User: The target is an anti-sigma factor antagonist from Amycolatopsis: MPQAFATRWTREGSEVVVTIAGEVDLTTAPRVREAVKDARDSVAPVALTTVILDLSEVEHLDSLGLAVLVETAAECHSAEQALALVCPTPVVTRPLEMTGLDGILTITASLEEAREAARKYLSGKA

The starting antibody Fv, with heavy (HC) and light (LC) chains each numbered sequentially, is: VH: QVQLVQSGAEVKKPGASVKVSCKASGYTFVFPAVNWMRQAPGQGLEWMGWIDGVRDKATYADKFQGRVTFTLDTSISTAYMELSRLRSDDTAVYYCARISPVHFGFLYWGQGTLVTVSS VL: DVVMTQSPLSLPVTLGQPASISCRSSQSLDQLIPINFLHWYLQKPGQSPQLLIYLVSNRASGVPDRFSGSGSGTDFTLKISRVEAEDVGVYYCMQNVQLPPTFGQGTKLEIK

Predicted complex (target, then binder):
Amino acid sequence: MPQAFATRWTREGSEVVVTIAGEVDLTTAPRVREAVKDARDSVAPVALTTVILDLSEVEHLDSLGLAVLVETAAECHSAEQALALVCPTPVVTRPLEMTGLDGILTITASLEEAREAARKYLSGKA
Amino acid sequence: QVQLVQSGAEVKKPGASVKVSCKASGYTFVFPAVNWMRQAPGQGLEWMGWIDGVRDKATYADKFQGRVTFTLDTSISTAYMELSRLRSDDTAVYYCARISPVHFGFLYWGQGTLVTVSS
Amino acid sequence: DVVMTQSPLSLPVTLGQPASISCRSSQSLDQLIPINFLHWYLQKPGQSPQLLIYLVSNRASGVPDRFSGSGSGTDFTLKISRVEAEDVGVYYCMQNVQLPPTFGQGTKLEIK
Repeated sequence: MPQAFATRWTREGSEVVVTIAGEVDLTTAPRVREAVKDARDSVAPVALTTVILDLSEVEHLDSLGLAVLVETAAECHSAEQALALVCPTPVVTRPLEMTGLDGILTITASLEEAREAARKYLSGKA
Repeated sequence: QVQLVQSGAEVKKPGASVKVSCKASGYTFVFPAVNWMRQAPGQGLEWMGWIDGVRDKATYADKFQGRVTFTLDTSISTAYMELSRLRSDDTAVYYCARISPVHFGFLYWGQGTLVTVSS
Repeated sequence: DVVMTQSPLSLPVTLGQPASISCRSSQSLDQLIPINFLHWYLQKPGQSPQLLIYLVSNRASGVPDRFSGSGSGTDFTLKISRVEAEDVGVYYCMQNVQLPPTFGQGTKLEIK
């Protein structure tokens, strides 16, 4: 039985972590977009520095899911916010690599790596 | 302001190697990936590959696999491209470039480095 | 590899007149992701390429509104409503939805 689709998010200061589980497809991609928006809106724009998308429990990611990731990256970077993805499984990494998005998006294997990548991004924006 | 500044022109003999540098200011090379392109005289643009500073992973276009190496020195914000076993048809202007994470196209380009391979 | 084919390859234009450049891809650019990763660059004489239009139709910062892009799937067009002297150079379309990123052959725009 596939894991039920779910989104949740947490905020710690200037960081939000959005966790997504289950299948991301035509019917669920809009709910991912909404969860990311809600998480980002929970912090004043000038105070938000870091968005992490935890995809470790994603079981399927189709082209609409990839589009949401691209949109999120564009939004975060235009606002000078770091974006990092937690992608420990081939379910997510394979579609990203097949489309060349691994050269555009920040892909990490764990939440701790995602936080480190975000810190490096922010410190290098002098 | 983001700037990519490349090393100066090089003249090489066939069989030699060349190493082109690309120094960035205004951000780190950790993201996004640094891409390399080349343009032979009077010709169009050809992608050679890229290096991802987060995963420390390079991807090479098939044509250059085995002859080109990309490296990064993040302490000085500099990317390097080394092309070995040079031939006369490697004569070209070599560019580093970076994708804009907002535009997804190559927004930032180095000024180009002319590499001339002649006997 | 996705082959990008531009037409025309040479485009002499009278100042103040419109110009149009076609770019066709060998595969649809919106199949893997429903976003057309198709960009246009201008390389002025002696300079590096500069991003002109991104994602089919969006002008990069500082690009005049006489430049417009359109298209989807396999067929894309760059238009200049009134050509000015500073528009001289070689125009390239490029896709980066699939590795390797590939460029069209280039269209050299010259003033008659």

Advisor: Every structure and outcome here is a computed prediction, with no experimental confirmation.

User: How does HC F104K compare with the starting design, our template?

Advisor: It probably underperforms the template. HC F104, in CDR-H3, rests against a nonpolar patch formed by target V70, A74 and I104. With lysine, the binder has no reliable placement on the target, plausibly because this patch offers nothing to offset a buried charge.

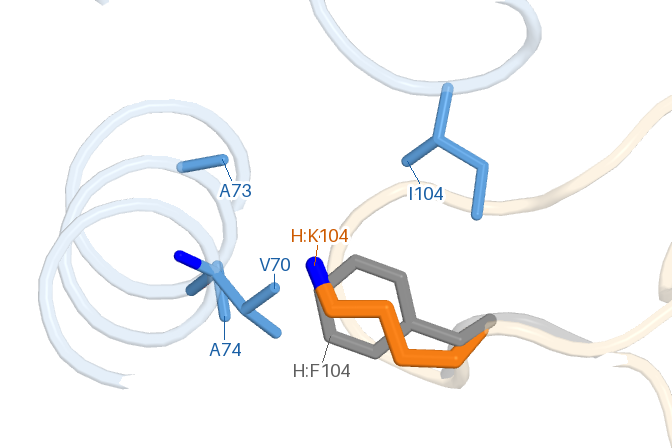
HC F104K is laid onto the template's pose, with the old side chain gray, the new one orange, and target V70, A73, A74 and I104 blue. Here and below, any dashes link polar atoms that lie close in one sampled model; the description keeps to bonds found in a majority of the models.

User: I'm deciding whether to order LC I35F. Does it bind better or worse?

Advisor: Worse; predicted binding drops. LC I35, in CDR-L1, lies against target A67 and V70 on one face of a helix. Phenylalanine is also nonpolar, but its ring may be too bulky here. The mutant's pose is too uncertain to confirm a clash.

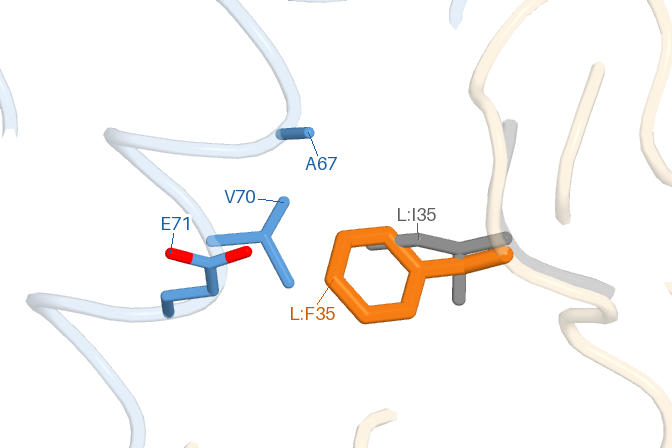
LC I35F is shown with target A67, V70 and E71.

User: Is HC F104I with LC I33D a neutral change?

Advisor: No, it's predicted to be detrimental. In the template, HC F104 covers target V70, A74 and I104, while LC I33 nestles among target L66, A67, T99 and L101. The mutant has no dependable pose. Aspartate in such oily surroundings is a likely cause, but the two mutations cannot be judged separately.

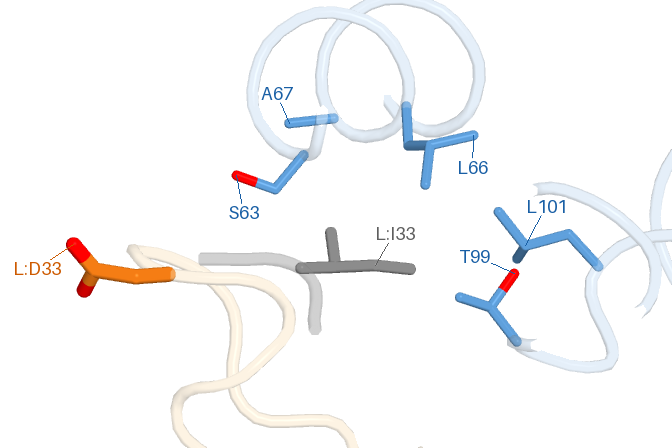
LC I33D is laid onto the template's pose beside target S63, L66, A67, T99 and L101.

User: I only have budget for mutants that improve binding. Does LC P34I qualify?

Advisor: It doesn't; computed binding goes down. LC P34 touches target S63 and A67, and with isoleucine the complex cannot be modelled confidently. Proline restricts the backbone, so it may hold CDR-L1 in a shape that presents its neighbors to the helix.

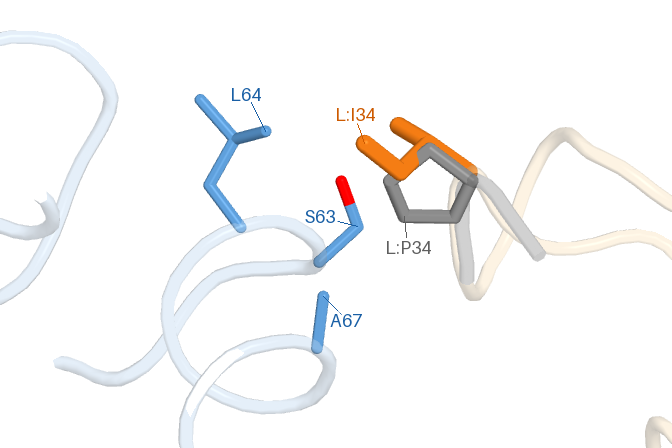
LC P34I is shown with target S63, L64 and A67.

User: Does LC L32S leave binding intact?

Advisor: No, it's expected to impair binding. LC L32 leans on target T99, whereas the serine mutant has no clear docking position. A short, polar side chain probably cannot replace leucine's nonpolar contact.

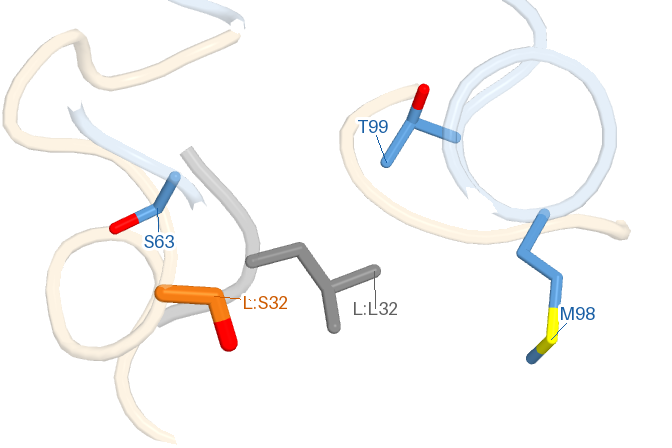
LC L32S is shown with target S63, M98 and T99.

User: Evaluate HC G26V together with HC A33R.

Advisor: This mutant probably matches the template, which stays unchanged. HC A33 touches target G103; arginine keeps that contact and adds a salt bridge to target D102. HC position 26 only grazes the target either way. The pose shifts, bringing HC V30 onto target Y121 and letting HC R55 hydrogen-bond to the backbone of target D102. However, HC F31 leaves target T106 and Y121, and HC W50 leaves target G103, so gains and losses may cancel.

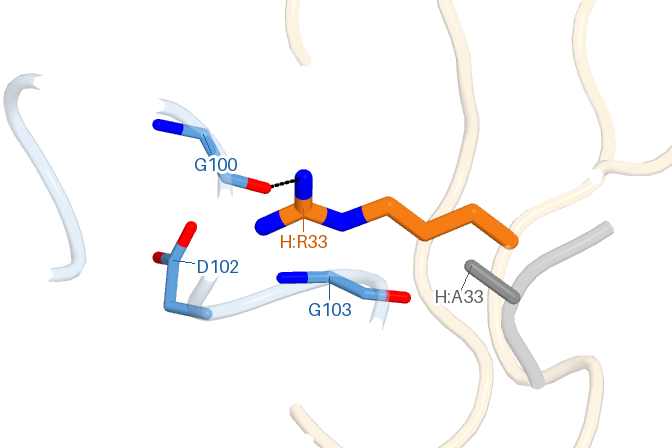
HC A33R is shown with target G100, D102 and G103.

User: Would HC P32D with HC L107A bind better or worse?

Advisor: Worse; modelled binding drops. HC P32 only brushes target G103, HC L107 has no persistent target contact, and the mutant's placement is uncertain, so contacts don't explain the result. Either residue might help support its loop.

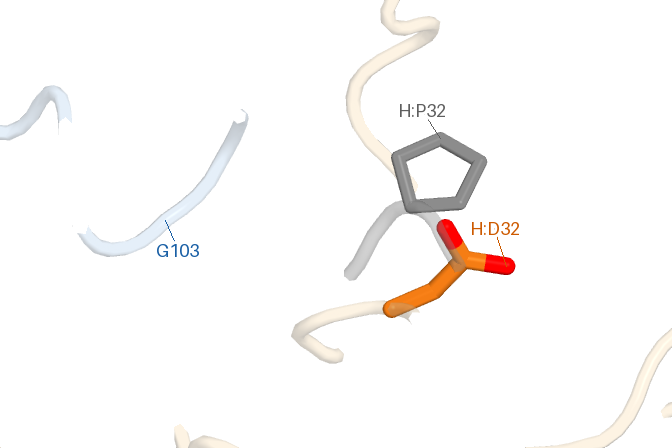
HC P32D is shown with target G103.

User: Is LC P34Q neutral for binding?

Advisor: No, it's predicted to be harmful. Proline's fit against target S63 and A67 gives way to an unreliable pose. Polar glutamine and nonpolar isoleucine both fall short, suggesting that proline's compact ring or backbone constraint matters more than polarity.

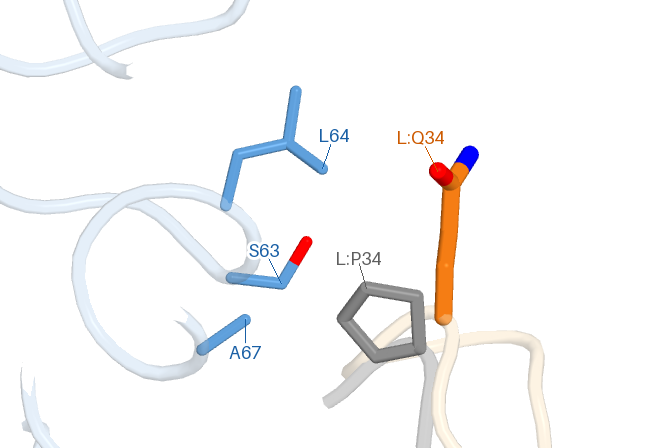
LC P34Q is shown with target S63, L64 and A67.

User: Does HC S100D qualify as an improvement?

Advisor: It qualifies; predicted binding goes up, and this mutant becomes the template. HC S100, in CDR-H3, has no lasting target contact, while aspartate just reaches target H77. LC P34 also picks up target L64. A carboxylate can pair favorably with histidine, though so light a touch makes that explanation tentative.

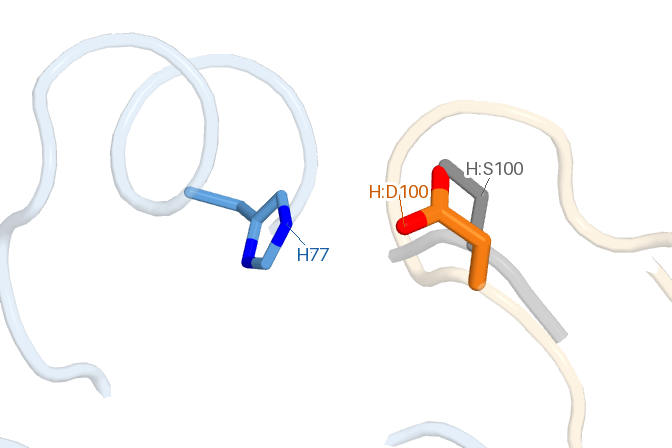
HC S100D is shown with target H77.

User: Does HC T28Y with LC Q98G leave binding intact?

Advisor: Yes, and it greatly improves predicted binding, so both mutations join the template. HC T28, in CDR-H1, touches target G124. Tyrosine extends over target K120 and Y121, where its broad ring suits a lysine's hydrocarbon stem and another aromatic, and its backbone hydrogen-bonds to that of target G124.

In CDR-L3, LC Q98 makes no consistent contact, but glycine forms a backbone-to-backbone hydrogen bond with target T99, perhaps because it lets the loop approach more closely. LC P34 gives up target L64. Neither mutation can be credited alone.

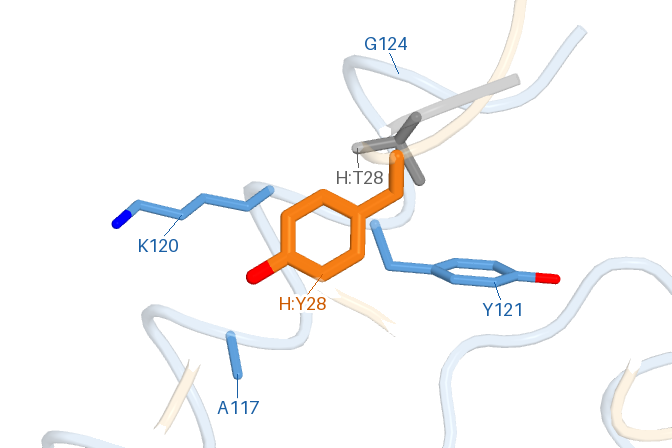
HC T28Y is shown with target A117, K120, Y121 and G124.

User: How does HC F31M with HC P32A compare with this template?

Advisor: It probably underperforms it. Methionine keeps the contacts of HC F31 with target T106 and Y121, and adds target A117 and a backbone hydrogen bond to target T106. Yet alanine loses the contact HC P32 now makes with target I104, and HC Y28 loses its hydrogen bond to target G124. Removing proline may loosen CDR-H1, although the pair leaves the cause open.

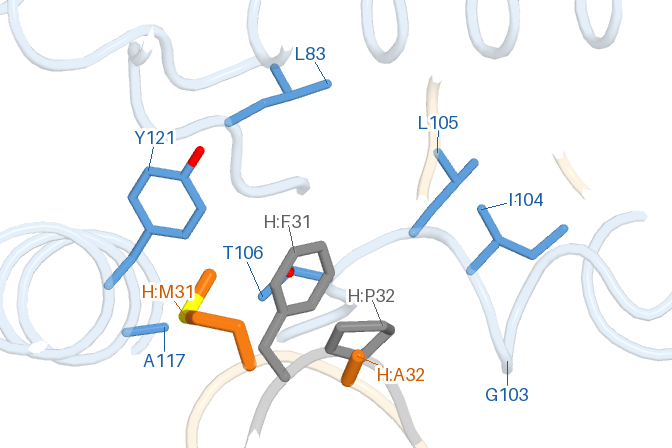
HC F31M and HC P32A are shown with target residues including I104, T106, A117 and Y121.

User: I'm considering HC F31S with HC G53E. Better or worse?

Advisor: Better; computed binding improves, and both mutations enter the template. Where HC F31 lies on target T106 and Y121, serine sits against target I104 and hydrogen-bonds to its backbone. HC F29 gains target E80 and Y121, and HC P32 gains target L105, while HC Y28 loses target Y121 and its bond to target G124. A small hydroxyl side chain may let CDR-H1 settle differently. HC position 53 makes no regular target contact before or after, but an indirect contribution remains possible.

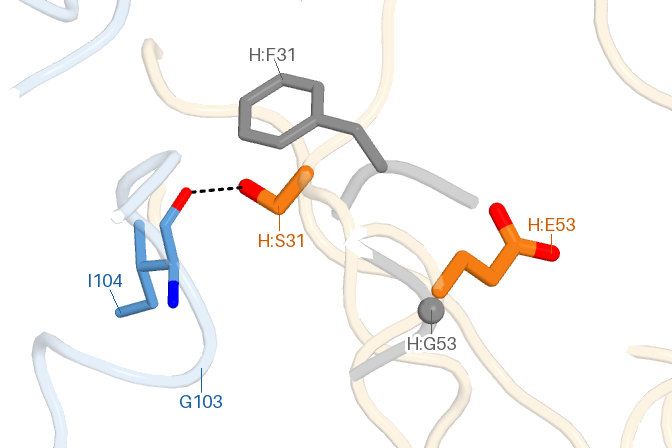
HC F31S and HC G53E are shown with target G103 and I104, with the old binder laid onto the new pose.

User: Is LC L32F with LC I33W a neutral change?

Advisor: No, it's expected to be detrimental. LC F32 keeps target T99 and adds target S63 and L66, with a backbone hydrogen bond to that serine. LC W33 keeps target L66, T99 and L101 but trades A67 for S63, and HC R55 gains a salt bridge to target E97. Meanwhile, LC P34 loses target S63 and A67, and LC I35 also loses target A67. The larger rings may lift the rest of CDR-L1 off the helix.

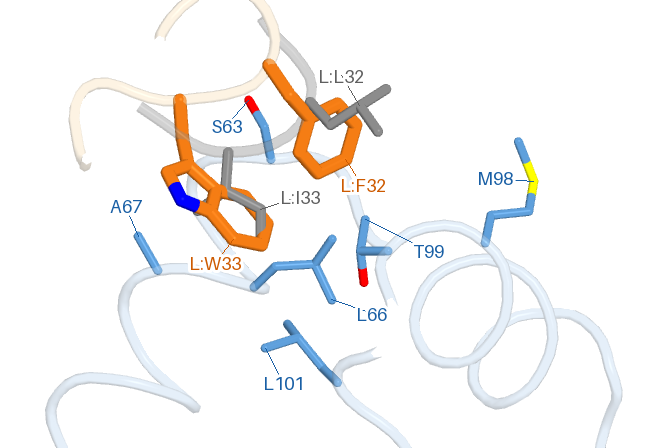
LC L32F and LC I33W are shown with target S63, L66, A67, M98, T99 and L101.

User: Does HC F104L earn a place in my budget for improvements?

Advisor: It does; predicted binding goes up, making this the template. Leucine keeps phenylalanine's contact with target I104 but drops target V70 and A74, while LC F37 gains target L101. A smaller side chain that, unlike lysine, stays nonpolar may allow neighboring residues to fit better.

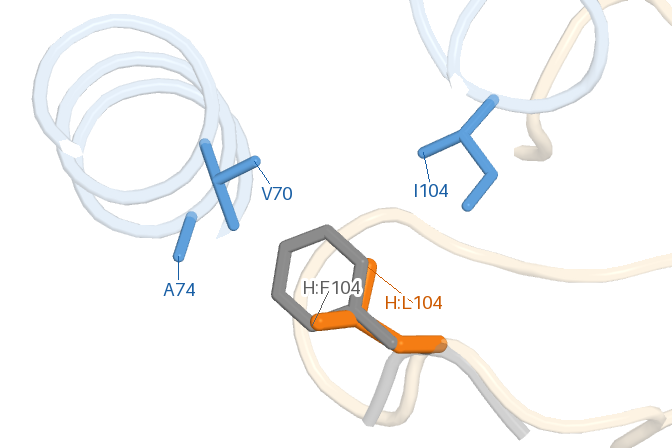
HC F104L is shown with target V70, A74 and I104.

User: Does HC Y28M with HC R55K leave binding intact?

Advisor: No, it impairs modelled binding. HC position 28 only skims target G124 with either residue. HC R55, in CDR-H2, forms a salt bridge with target D102 and rests on target I107; lysine loses the bridge and hardly reaches the isoleucine. Although HC L104 gains target V70, HC K57 loses its salt bridge to target E97, and HC D100 loses its hydrogen bond and packing with target H77. Arginine's longer reach and broad charged group may matter, but that mutation isn't isolated.

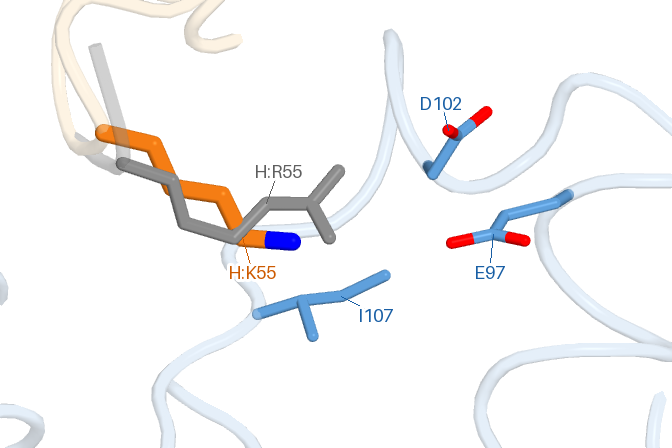
HC R55K is shown with target E97, D102 and I107.

User: Evaluate HC Y27S together with LC I33V.

Advisor: It probably matches the template, and neither mutation is kept. HC position 27 stays at the fringe, near target G124. LC V33 retains target L66, A67 and T99 but no longer reaches target L101. Valine seems to preserve enough of isoleucine's branched, nonpolar shape.

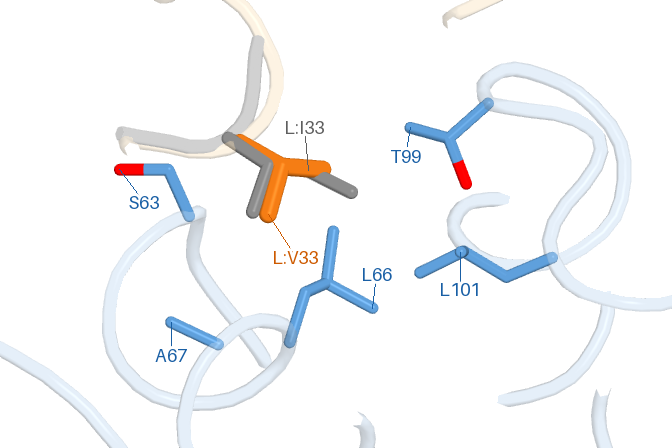
LC I33V is shown with target S63, L66, A67, T99 and L101.

User: If I order HC I99V, should I expect better or worse binding?

Advisor: Neither; predicted binding is about the same, so the template stands. HC I99, in CDR-H3, presses on target I104, while the shorter valine only grazes target G103 and I104. The extra carbon apparently contributes little.

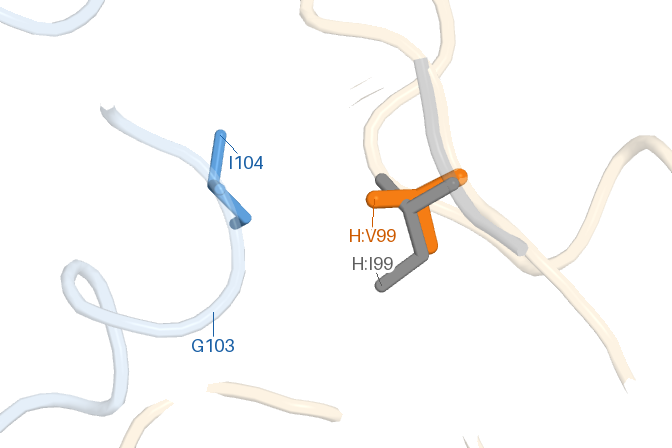
HC I99V is shown with target G103 and I104.

User: Which design ranks best overall?

Advisor: The template carrying HC T28Y, F31S, G53E, S100D and F104L with LC Q98G. Its interface is confidently modelled, and it is predicted to bind far better than the start.

Its sequence is: VH: QVQLVQSGAEVKKPGASVKVSCKASGYYFVSPAVNWMRQAPGQGLEWMGWIDEVRDKATYADKFQGRVTFTLDTSISTAYMELSRLRSDDTAVYYCARIDPVHLGFLYWGQGTLVTVSS VL: DVVMTQSPLSLPVTLGQPASISCRSSQSLDQLIPINFLHWYLQKPGQSPQLLIYLVSNRASGVPDRFSGSGSGTDFTLKISRVEAEDVGVYYCMQNVGLPPTFGQGTKLEIK

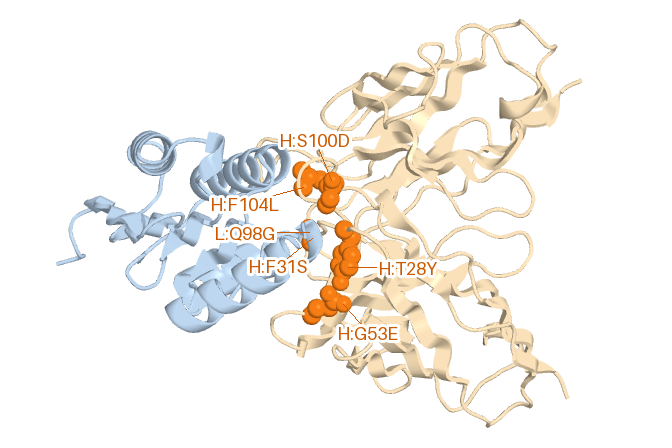
The whole final complex is shown with the target pale blue, the binder pale orange, and side chains that differ from the start as orange spheres.

User: What does this target want from a binder?

Advisor: The predictions favor moderately sized nonpolar side chains over target L66, A67, V70, T99, L101 and I104. In CDR-L1, that means LC L32, isoleucine or valine at LC 33, LC P34 and LC I35. In CDR-H3, leucine is preferred at HC 104, and isoleucine or valine serves at HC 99. HC W50, HC A33 and LC L99 cover the adjoining stretch from target G100 to G103.

Around that patch, the favored design makes specific polar contacts: HC D100 with target H77, HC R55 with target D102, and HC K57 with target E97. The small residues HC S31 and LC G98 hydrogen-bond to the target backbone, though their predicted benefits are seen only alongside HC E53 and HC Y28, respectively.

The predictions argue against lysine at HC 104, serine at LC 32, bulky aromatics at LC 32, 33 and 35, and replacing LC P34. Paired mutants also suggest avoiding aspartate at LC 33 and keeping HC P32 and HC R55. A new contact, even a salt bridge, may bring no predicted gain when neighboring residues lose theirs.